**Sequence edits in a nanobody against a cyanobacterial nucleotidyltransferase**

The target is a nucleotidyltransferase from Cyanobacteriota, and the sequence shown may be one domain of it.

Target sequence: MKIDELLHEKREKILQIAQKHGAYNVRIFDLGVQDKPQLDEEVDFLVNLEPERSLLDQGGLLMELRDLLGCEVYVFTEAGLQEDYRDRVLKEAIPV

Starting nanobody, numbered like the target by simple position along the chain: EVQLVESGGGLVQAGGSLRLSCVASGIDISRLIMAWYRQPPGNERDWVATIADDIAYYADSVKGRFTVSRDNAKNTLYLQMNSLEPEDTATYYCWDYQNRIWGQGTLVTVSS

Here is the predicted structure of the unmutated complex.
């Protein structure tokens, strides 16, 4: 199953897991990075976190999404994006 | 400049133990999601463990045998590996999810 189809199929569950961890404005993006250890098995999420949410919530979200999707998952906040690609990712990220 | 430097690998008999270290510079690891991955000879890198704040997560293959931890005063991530098996032979890498930085790796060889 292609990643796009998997994300569409699991969309409601993804959003439910995100809400559980206080994450909203759930988006996906493609870094275009070539140094990935496992091609076609990675999903990069961009989220906002509610106030008082912490690294614990971000890590929990990452791990639950990894379990749901069966592939490598990364979860970023806007502040967590490297300066090199922050503007591009913020412009190009699309809602789940 | 952000750098991650792994150490502590070596040759160990099956059933033995090793503790790997990953010393970070240029960033404060206490505010990051960090992980250990390993690359067996001739294979892709496999996820081993992740630590976010004080909570750790483990691959099924290492659960109960490996423990990830951090020492914020030393800016160092650790992987305690117990009950090692030949299948644990790999180059072990630490990984910074936020900056997407790997270290150079440290080789662990587990003999029968």
């Amino acid at each position: 199953m292609k990643i796009d189809e998997l994300l569409h199929e699991k969309r409601e569950k993804i959003l439910q897991i995100a809400q559980k961890h206080g994450a909203y404005n759930v988006r996906i993006f493609d870094l275009g990075v070539q140094d990935k250890p496992q091609l076609d098995e990675e999903v990069d999420f961009l989220v906002n976190l509610e106030p008082e949410r912490s690294l614990l919530d971000q890590g929990g979200l990452l791990m639950e999404l990894r379990d749901l999707l069966g592939c490598e998952v990364y979860v970023f906040t806007e502040a967590g994006l490297q300066e090199d690609y922050r503007d591009r990712v913020l412009k190009e990220a699309i809602p789940v | 400049e952000v750098q991650l430097v792994e150490s502590g690998g070596g040759l160990v008999q099956a059933g033995g133990s090793l503790r790997l270290s990953c010393v970070a510079s240029g960033i404060d690891i206490s505010r990051l999601i960090m992980a250990w991955y390993r690359q067996p000879p001739g294979n892709e890198r496999d996820w081993v463990a992740t630590i976010a704040d004080d909570i750790a997560y483990y691959a099924d293959s290492v659960k109960g045998r490996f423990t990830v931890s951090r020492d914020n005063a030393k800016n160092t991530l650790y992987l305690q590996m117990n009950s090692l098996e030949p299948e644990d032979t790999a180059t072990y890498y630490c990984w910074d999810y936020q900056n997407r930085i790997w270290g150079q790796g440290t080789l662990v060889t587990v003999s029968s």

Every structure and every binding effect described here is computed, and none has been measured.

The first mutant carries p.Tyr57Leu and p.Gln98Tyr. In the starting design, which serves as the current lead, the binder's Tyr57 (CDR2) rests against the target's Met63, while Gln98 (CDR3) only grazes the target's Phe76 and Tyr85. p.Tyr57Leu with p.Gln98Tyr: by prediction, a far worse binder. The starting design stays the current lead. The model cannot place this mutant reliably, so the new side chains have no contacts to read. Leucine lacks the aromatic ring that tyrosine sets against Met63, which may contribute, but the pair does not show which edit does the harm.

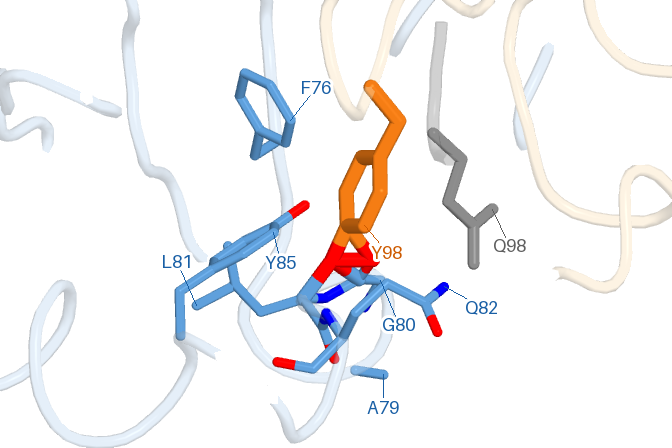
Close-up of p.Gln98Tyr near the target's Phe76, Gln82 and Tyr85, with the old side chain in gray, the new one in orange and the target's residues in blue. Here and below, any dashes link polar atoms that lie close in one sampled model; the description keeps to bonds found in a majority of the models.

The second mutant, also built on the starting design, combines p.Tyr57Leu with p.Trp95Phe. Tyr57 again covers the target's Met63, and the binder's Trp95 (CDR3) lies against the target's Tyr74. Variant p.Tyr57Leu, p.Trp95Phe has a predicted target affinity far lower than that of the current lead, which is kept. The binding pose is again too uncertain to give contacts for Leu57 or Phe95. Phenylalanine is aromatic but smaller than tryptophan and has no polar ring nitrogen, so it may be a poorer partner for Tyr74; the share of each edit remains unknown.

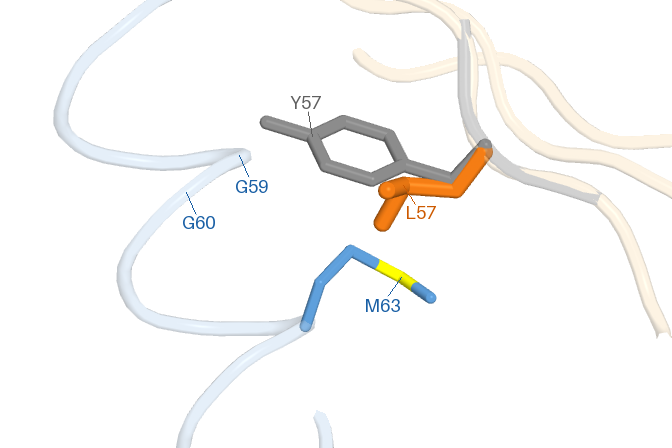
Close-up of p.Tyr57Leu, laid onto the earlier design's pose, near the target's Gly59, Gly60 and Met63.

The third mutant carries p.Asp53Asn and p.Ile55Lys, both in CDR2. In the current lead, the binder's Asp53 and Ile55 both sit against the target's Leu56. The predicted outcome of p.Asp53Asn with p.Ile55Lys is a complex with the target about as stable as before, and the current lead does not change. Asn53 now reaches both Leu55 and Leu56, and Lys55 stays on Leu56. Elsewhere, the binder's Tyr37 gains contact with the target's Pro37, and Trp95 gains a hydrogen bond to Tyr74. Lysine's long hydrocarbon chain probably lets it replace isoleucine against a leucine.

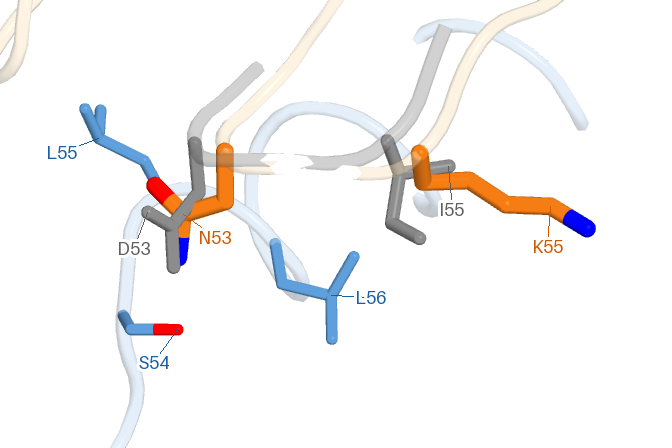
Close-up of p.Asp53Asn and p.Ile55Lys near the target's Ser54, Leu55 and Leu56.

The next mutant joins p.Ile33Gln to p.Trp95Val. In the current lead, still the starting design, the binder's Ile33 (CDR1) packs against the target's Leu55 and Gln58, and Trp95 against Tyr74. Per the model, p.Ile33Gln with p.Trp95Val probably impairs recognition of the target severely, and the lead is retained. No dependable pose is predicted, so the fate of these contacts cannot be followed. Both edits remove character that suits the site: glutamine is polar where isoleucine meets Leu55, and valine has no aromatic ring to offer Tyr74. Either loss, or both, may matter.

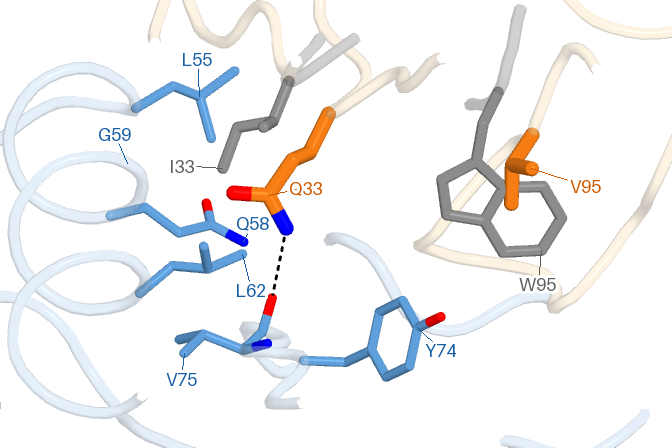
Close-up of p.Ile33Gln and p.Trp95Val near the target's Leu55, Gln58 and Tyr74.

The fifth mutant carries p.Leu32Val and p.Gln98Arg. In the current lead, the binder's Leu32 (CDR1) just reaches the target's Leu55, and Gln98 lies at the edge of Phe76 and Tyr85. For p.Leu32Val with p.Gln98Arg, predicted binding to the target is far lower, and the starting design remains the lead. The modelled placement is not trustworthy enough to assign contacts to Val32 or Arg98. The edit at position 98 puts a positive charge beside the nonpolar ring of Phe76, a plausible cost, although its effect is not separated from that of p.Leu32Val.

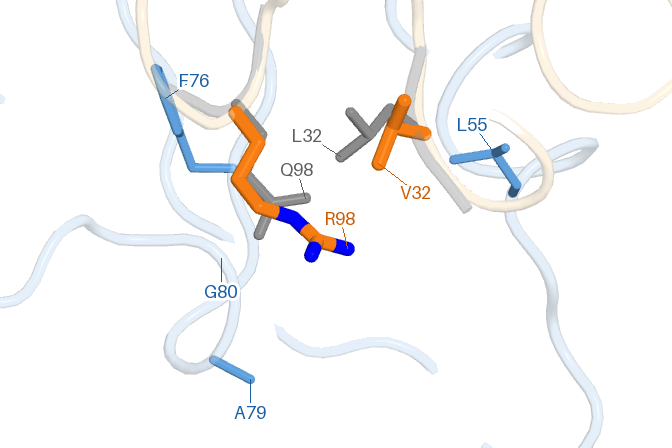
Close-up of p.Gln98Arg and p.Leu32Val, laid onto the earlier design's pose, near the target's Leu55, Phe76 and Gly80.

The sixth mutant combines p.Tyr57Val with p.Tyr97Arg. In the current lead, the binder's Tyr57 covers the target's Met63, and its Tyr97 (CDR3) packs between Leu62 and Tyr74. Against the target, the p.Tyr57Val, p.Tyr97Arg variant is predicted to perform far worse than the current lead, which carries on unchanged. The model gives no firm position for either new side chain. Arginine brings a charge to a place where tyrosine meets largely nonpolar surface, and valine is much smaller than the ring it replaces; the two effects cannot be told apart.

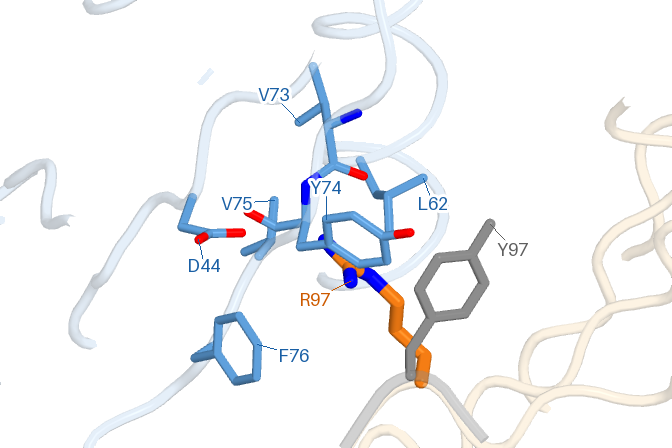
Close-up of p.Tyr97Arg, laid onto the earlier design's pose, near the target's Leu62, Tyr74 and Phe76.

The seventh mutant carries p.Ser30Gly and p.Ile55Ala. In the current lead, the binder's Ser30 (CDR1) skims the target's Leu55, and Ile55 packs on Leu56. p.Ser30Gly with p.Ile55Ala: by prediction, a better binder. This mutant becomes the current lead, so Gly30 and Ala55 are carried forward. Gly30 still skims Leu55, but Ala55 now only grazes Leu56. The binder's Arg45 also loses its contact with Pro37, and Arg100 loses its contact with Leu31. Contacts are lost rather than gained, so they do not explain the improvement, nor do they show which edit brings it.

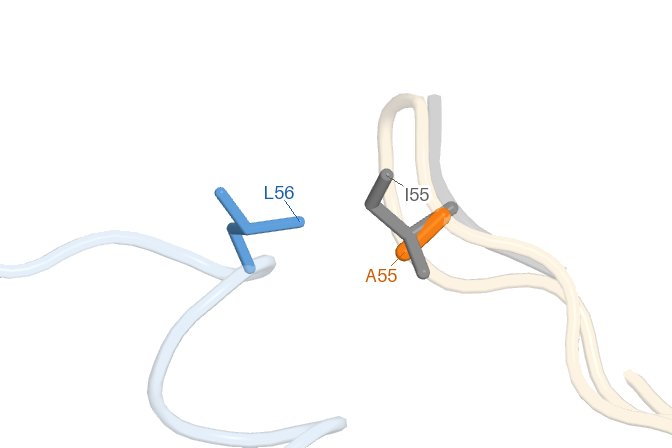
Close-up of p.Ile55Ala near the target's Leu56.

On this new lead, the next mutant introduces p.Asp53Phe and p.Tyr57Gly. The binder's Asp53 rests on the target's Leu56, and Tyr57 on Met63. Variant p.Asp53Phe, p.Tyr57Gly has a predicted target affinity far lower than that of the current lead, which is not replaced. No contacts can be assigned, because the predicted arrangement of the two proteins is unreliable. Glycine has no side chain with which to cover Met63, which is one likely weakness; the bulky Phe53 may be another, and the pair leaves the question open.

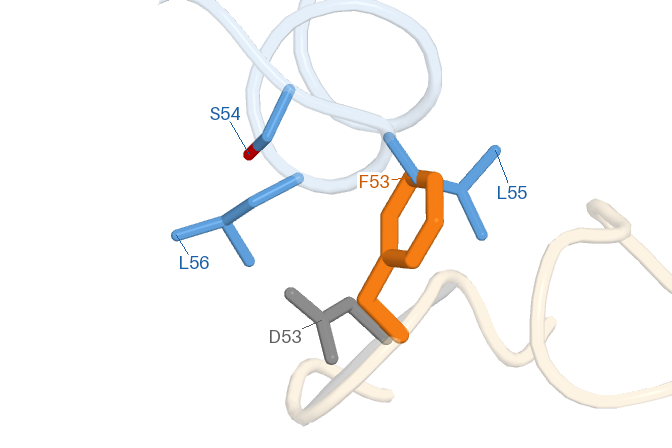
Close-up of p.Asp53Phe, laid onto the earlier design's pose, near the target's Ser54, Leu55 and Leu56.

The ninth mutant carries p.Ala55Val and p.Gln98Arg. In the current lead, the binder's Ala55 lightly touches the target's Leu56, and Gln98 lightly touches Phe76. The predicted outcome of p.Ala55Val with p.Gln98Arg is a strongly destabilized complex with the target, and the lead with Gly30 and Ala55 stands. Neither Val55 nor Arg98 can be located with confidence. As in the fifth mutant, arginine places a charge next to Phe76, which may again be unfavorable, though the added bulk at position 55 could also contribute.

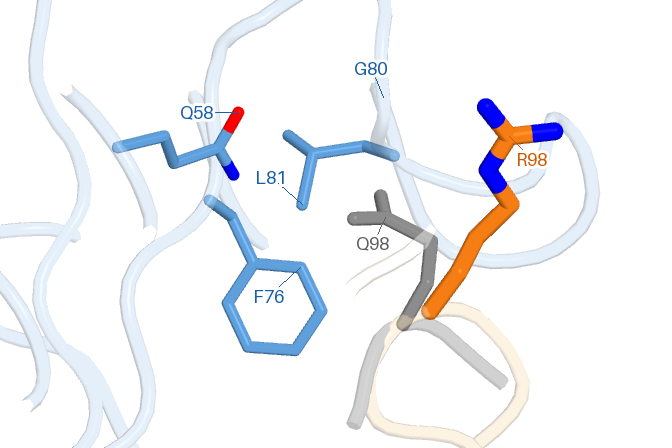
Close-up of p.Gln98Arg, laid onto the earlier design's pose, near the target's Gln58, Phe76 and Leu81.

The tenth mutant stays within CDR2, with p.Ala52Met and p.Ala55Phe. In the current lead, the binder's Ala52 brushes the target's Leu55, Leu56 and Gly59, and Ala55 brushes Leu56. Per the model, p.Ala52Met with p.Ala55Phe probably impairs recognition of the target severely, and the lead is kept. The pose is too doubtful to show where Met52 and Phe55 would go. Both replacements are much larger than alanine, so crowding against the target is a reasonable inference, without a verdict on either edit alone.

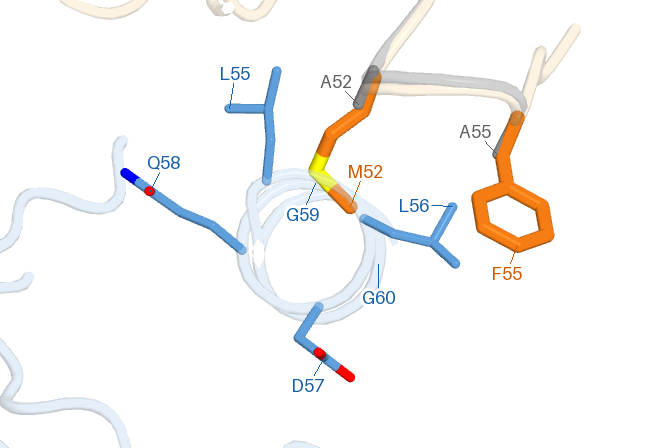
Close-up of p.Ala52Met and p.Ala55Phe, laid onto the earlier design's pose, near the target's Leu55, Leu56 and Gly59.

The eleventh mutant carries p.Leu32Thr and p.Gln98Phe. In the current lead, the binder's Leu32 meets the target's Leu55 only marginally, and Gln98 does the same with Phe76. For p.Leu32Thr with p.Gln98Phe, predicted binding to the target is higher. The mutant becomes the current lead, carrying Thr32 and Phe98 forward with Gly30 and Ala55. Thr32 still touches Leu55 marginally, whereas Phe98 packs firmly on Leu55 and Gln58. Tyr37 gains contacts with Pro37 and Gln38, and the backbone of Arg45 gains a hydrogen bond to Gln38, while Arg100 loses its salt bridge with Asp44. The nonpolar Phe98 probably suits Leu55 better than glutamine does, but the share of p.Leu32Thr is unknown.

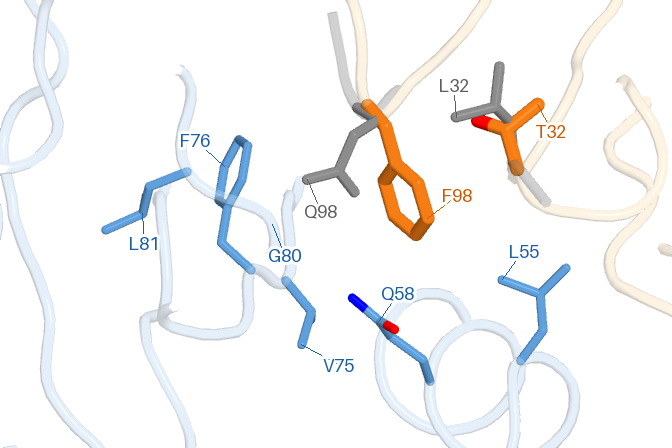
Close-up of p.Gln98Phe and p.Leu32Thr near the target's Leu55, Gln58 and Phe76.

The twelfth mutant carries p.Gly30Asp and p.Phe98Ser. In the current lead, the binder's Gly30 skims the target's Leu55, and Phe98 packs on Leu55 and Gln58. Against the target, the p.Gly30Asp, p.Phe98Ser variant is predicted to perform worse than the current lead, which is retained. Asp30 still only skims Leu55. Ser98 leaves Leu55 and Gln58 and just touches Gln82, and Tyr37 loses its contact with Gln38. The small, polar serine probably gives up the nonpolar contact that phenylalanine makes, although p.Gly30Asp may add to the loss.

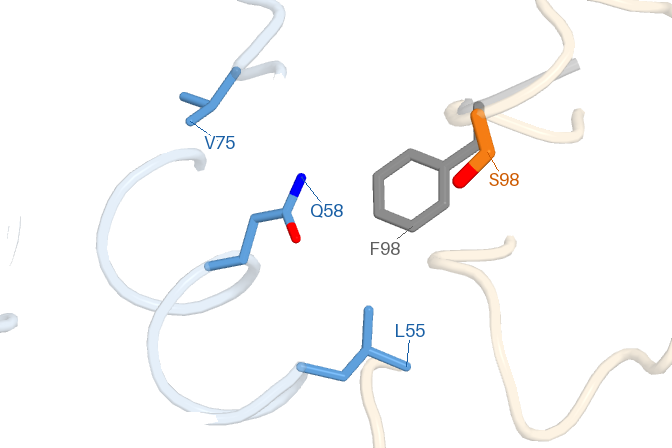
Close-up of p.Phe98Ser near the target's Leu55, Gln58 and Val75.

The thirteenth mutant carries p.Thr32Ile and p.Phe98Arg. In the current lead, the binder's Thr32 sits at the margin of the target's Leu55, and Phe98 packs on Leu55 and Gln58. p.Thr32Ile with p.Phe98Arg: by prediction, a far worse binder, so the lead does not change. The model does not settle on a credible pose, and no new contacts can be described. Replacing a nonpolar ring with a charged chain beside Leu55 is the likelier fault, but p.Thr32Ile is not cleared.

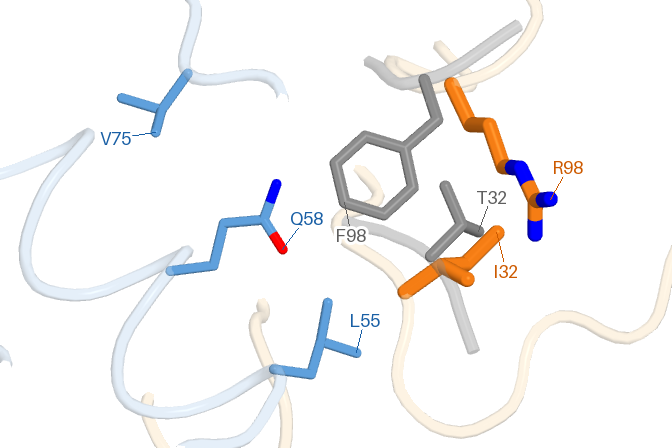
Close-up of p.Phe98Arg and p.Thr32Ile, laid onto the earlier design's pose, near the target's Leu55, Gln58 and Val75.

The fourteenth mutant changes two neighbors in CDR3, p.Tyr97Met and p.Phe98Leu. In the current lead, the binder's Tyr97 packs on the target's Leu62 and Tyr74, and Phe98 on Leu55 and Gln58. Variant p.Tyr97Met, p.Phe98Leu has a higher predicted target affinity than the current lead and replaces it. Met97 keeps both of tyrosine's contacts. Leu98 touches Leu55, Gln58, Val75 and Phe76, each only lightly. Tyr37 loses Gln38, and Arg100 loses its contact with Tyr74. Both new side chains are nonpolar, in keeping with their surroundings, but the contacts do not explain why the mutant improves.

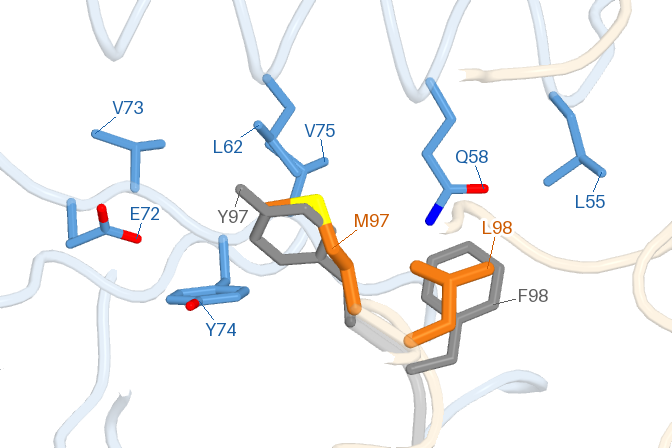
Close-up of p.Phe98Leu and p.Tyr97Met near the target's Leu55, Leu62, Tyr74 and Val75.

The fifteenth mutant carries p.Leu98Thr and p.Arg100Tyr. In the current lead, the binder's Leu98 lightly touches Leu55, Gln58, Val75 and Phe76 of the target. Arg100 (CDR3) packs on Leu31, Asp35 and Phe76 and forms salt bridges with Asp35 and Glu42. The predicted outcome of p.Leu98Thr with p.Arg100Tyr is a strongly destabilized complex with the target, and the lead remains. Tyr100 packs on Leu31, Val33, Glu42, Tyr74 and Phe76 and forms a hydrogen bond to Glu42. Thr98 grazes Leu55, Phe76 and Gly80. Ile33 gains contact with Leu55, while Asp53 loses it. Neutral tyrosine cannot replace the salt bridges, which is probably costly despite its many contacts.

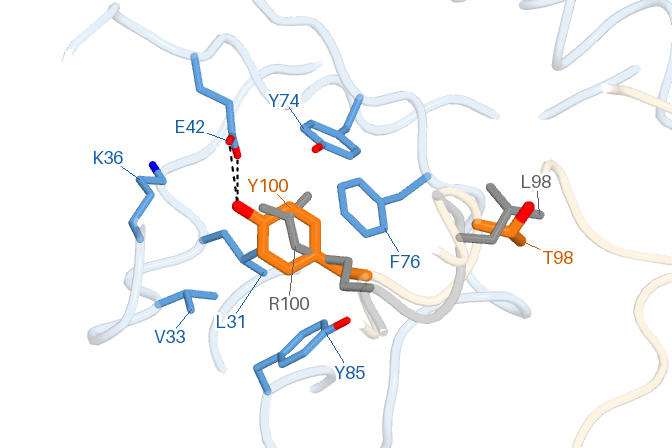
Close-up of p.Arg100Tyr and p.Leu98Thr near the target's Leu31, Glu42, Tyr74 and Phe76.

The sixteenth mutant carries p.Asp53His and p.Asn99Val. In the current lead, the binder's Asp53 packs on the target's Leu55 and Leu56, and the backbone of Asn99 (CDR3) forms a hydrogen bond to Gln82. Per the model, p.Asp53His with p.Asn99Val probably impairs recognition of the target, and the lead is kept. His53 retains only Leu56. Val99 keeps the hydrogen bond, as a backbone contact can survive a change of side chain. Arg100 loses its salt bridge with Asp35, which may account for part of the decline.

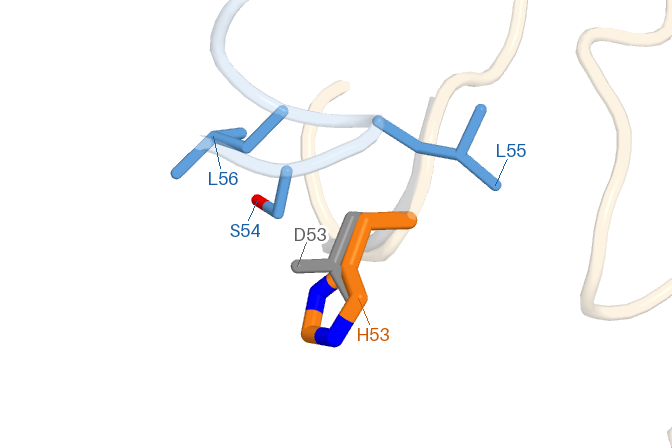
Close-up of p.Asp53His near the target's Ser54, Leu55 and Leu56.

The last mutant carries p.Ile33Trp and p.Asp53Glu. In the current lead, the binder's Ile33 packs on the target's Gln58, and Asp53 on Leu55 and Leu56. For p.Ile33Trp with p.Asp53Glu, predicted binding to the target is far lower, and the lead is unchanged. The pose is not defined well enough to yield contacts. Tryptophan is much larger than isoleucine and may not fit at this position, but the longer Glu53 could also be at fault.

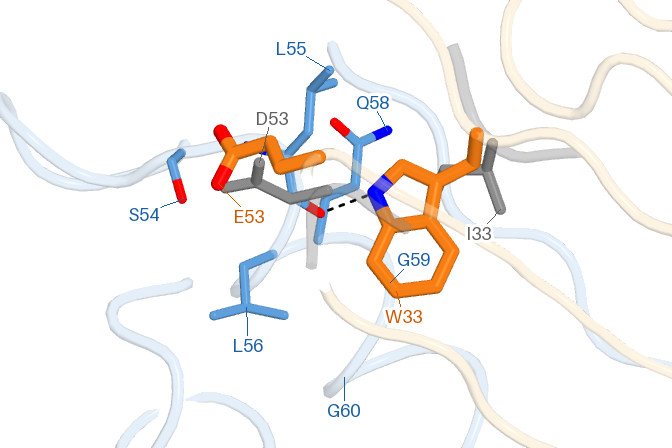
Close-up of p.Ile33Trp and p.Asp53Glu near the target's Leu55, Leu56, Gln58 and Gly59.

The best design overall is therefore the fourteenth mutant, predicted to bind far better than the starting nanobody. It differs from the start by p.Ser30Gly, p.Leu32Thr, p.Ile55Ala, p.Tyr97Met and p.Gln98Leu.

Final sequence: EVQLVESGGGLVQAGGSLRLSCVASGIDIGRTIMAWYRQPPGNERDWVATIADDAAYYADSVKGRFTVSRDNAKNTLYLQMNSLEPEDTATYYCWDMLNRIWGQGTLVTVSS

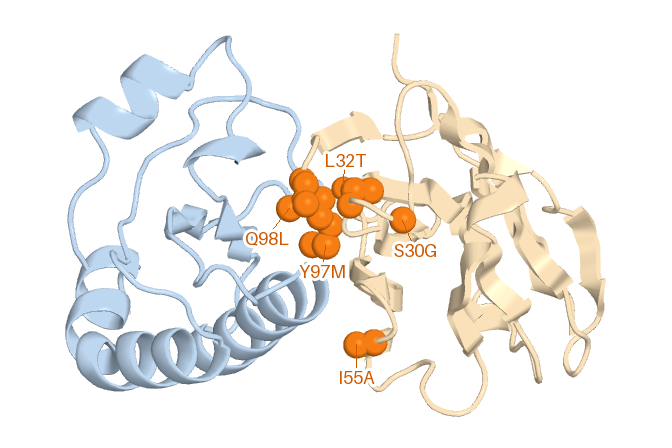
The whole final complex, with the target in pale blue, the binder in pale orange and the side chains that differ from the start as orange spheres.

Taken together, the predictions favor a binder that sets nonpolar and aromatic side chains against the target's Leu55, Leu56, Leu62, Met63 and Tyr74, and a positive charge against its acidic residues. Since every mutant carries two edits, these lessons are tendencies rather than proofs. At position 57, tyrosine over Met63 is best kept: leucine, valine and glycine all appear in far worse mutants. Tryptophan at 95 is likewise favored against Tyr74, where the final design also has a hydrogen bond. Isoleucine suits position 33, with both glutamine and tryptophan in far worse mutants. Position 97 accepts tyrosine or methionine over Leu62 and Tyr74, but arginine there is a poor prospect.

Position 98 favors a nonpolar side chain, phenylalanine or leucine. Arginine there accompanies a far worse prediction in three different pairings, and serine and threonine also appear in weaker mutants. Arginine at 100 should stay, facing Asp35 and Glu42. In CDR2, small side chains are favored at 52 and 55, although lysine at 55 is tolerated alongside Asn53 in the starting design. Position 53 is best left as aspartate, with asparagine a possible substitute; phenylalanine, histidine and glutamate all occur in weaker mutants. Glycine at 30 and threonine at 32 belong to the best design, but their own contributions are not isolated.

The framework also takes part: Tyr37 bonds to Glu72, Trp47 covers Met63 and Arg66, and the side chain of Trp102 bonds to the backbone of Asp35. None of these is tested by an edit, so keeping them is the cautious choice. The binder's Glu44 lies close to the target's Asp40, a pairing of like charges that is generally better avoided.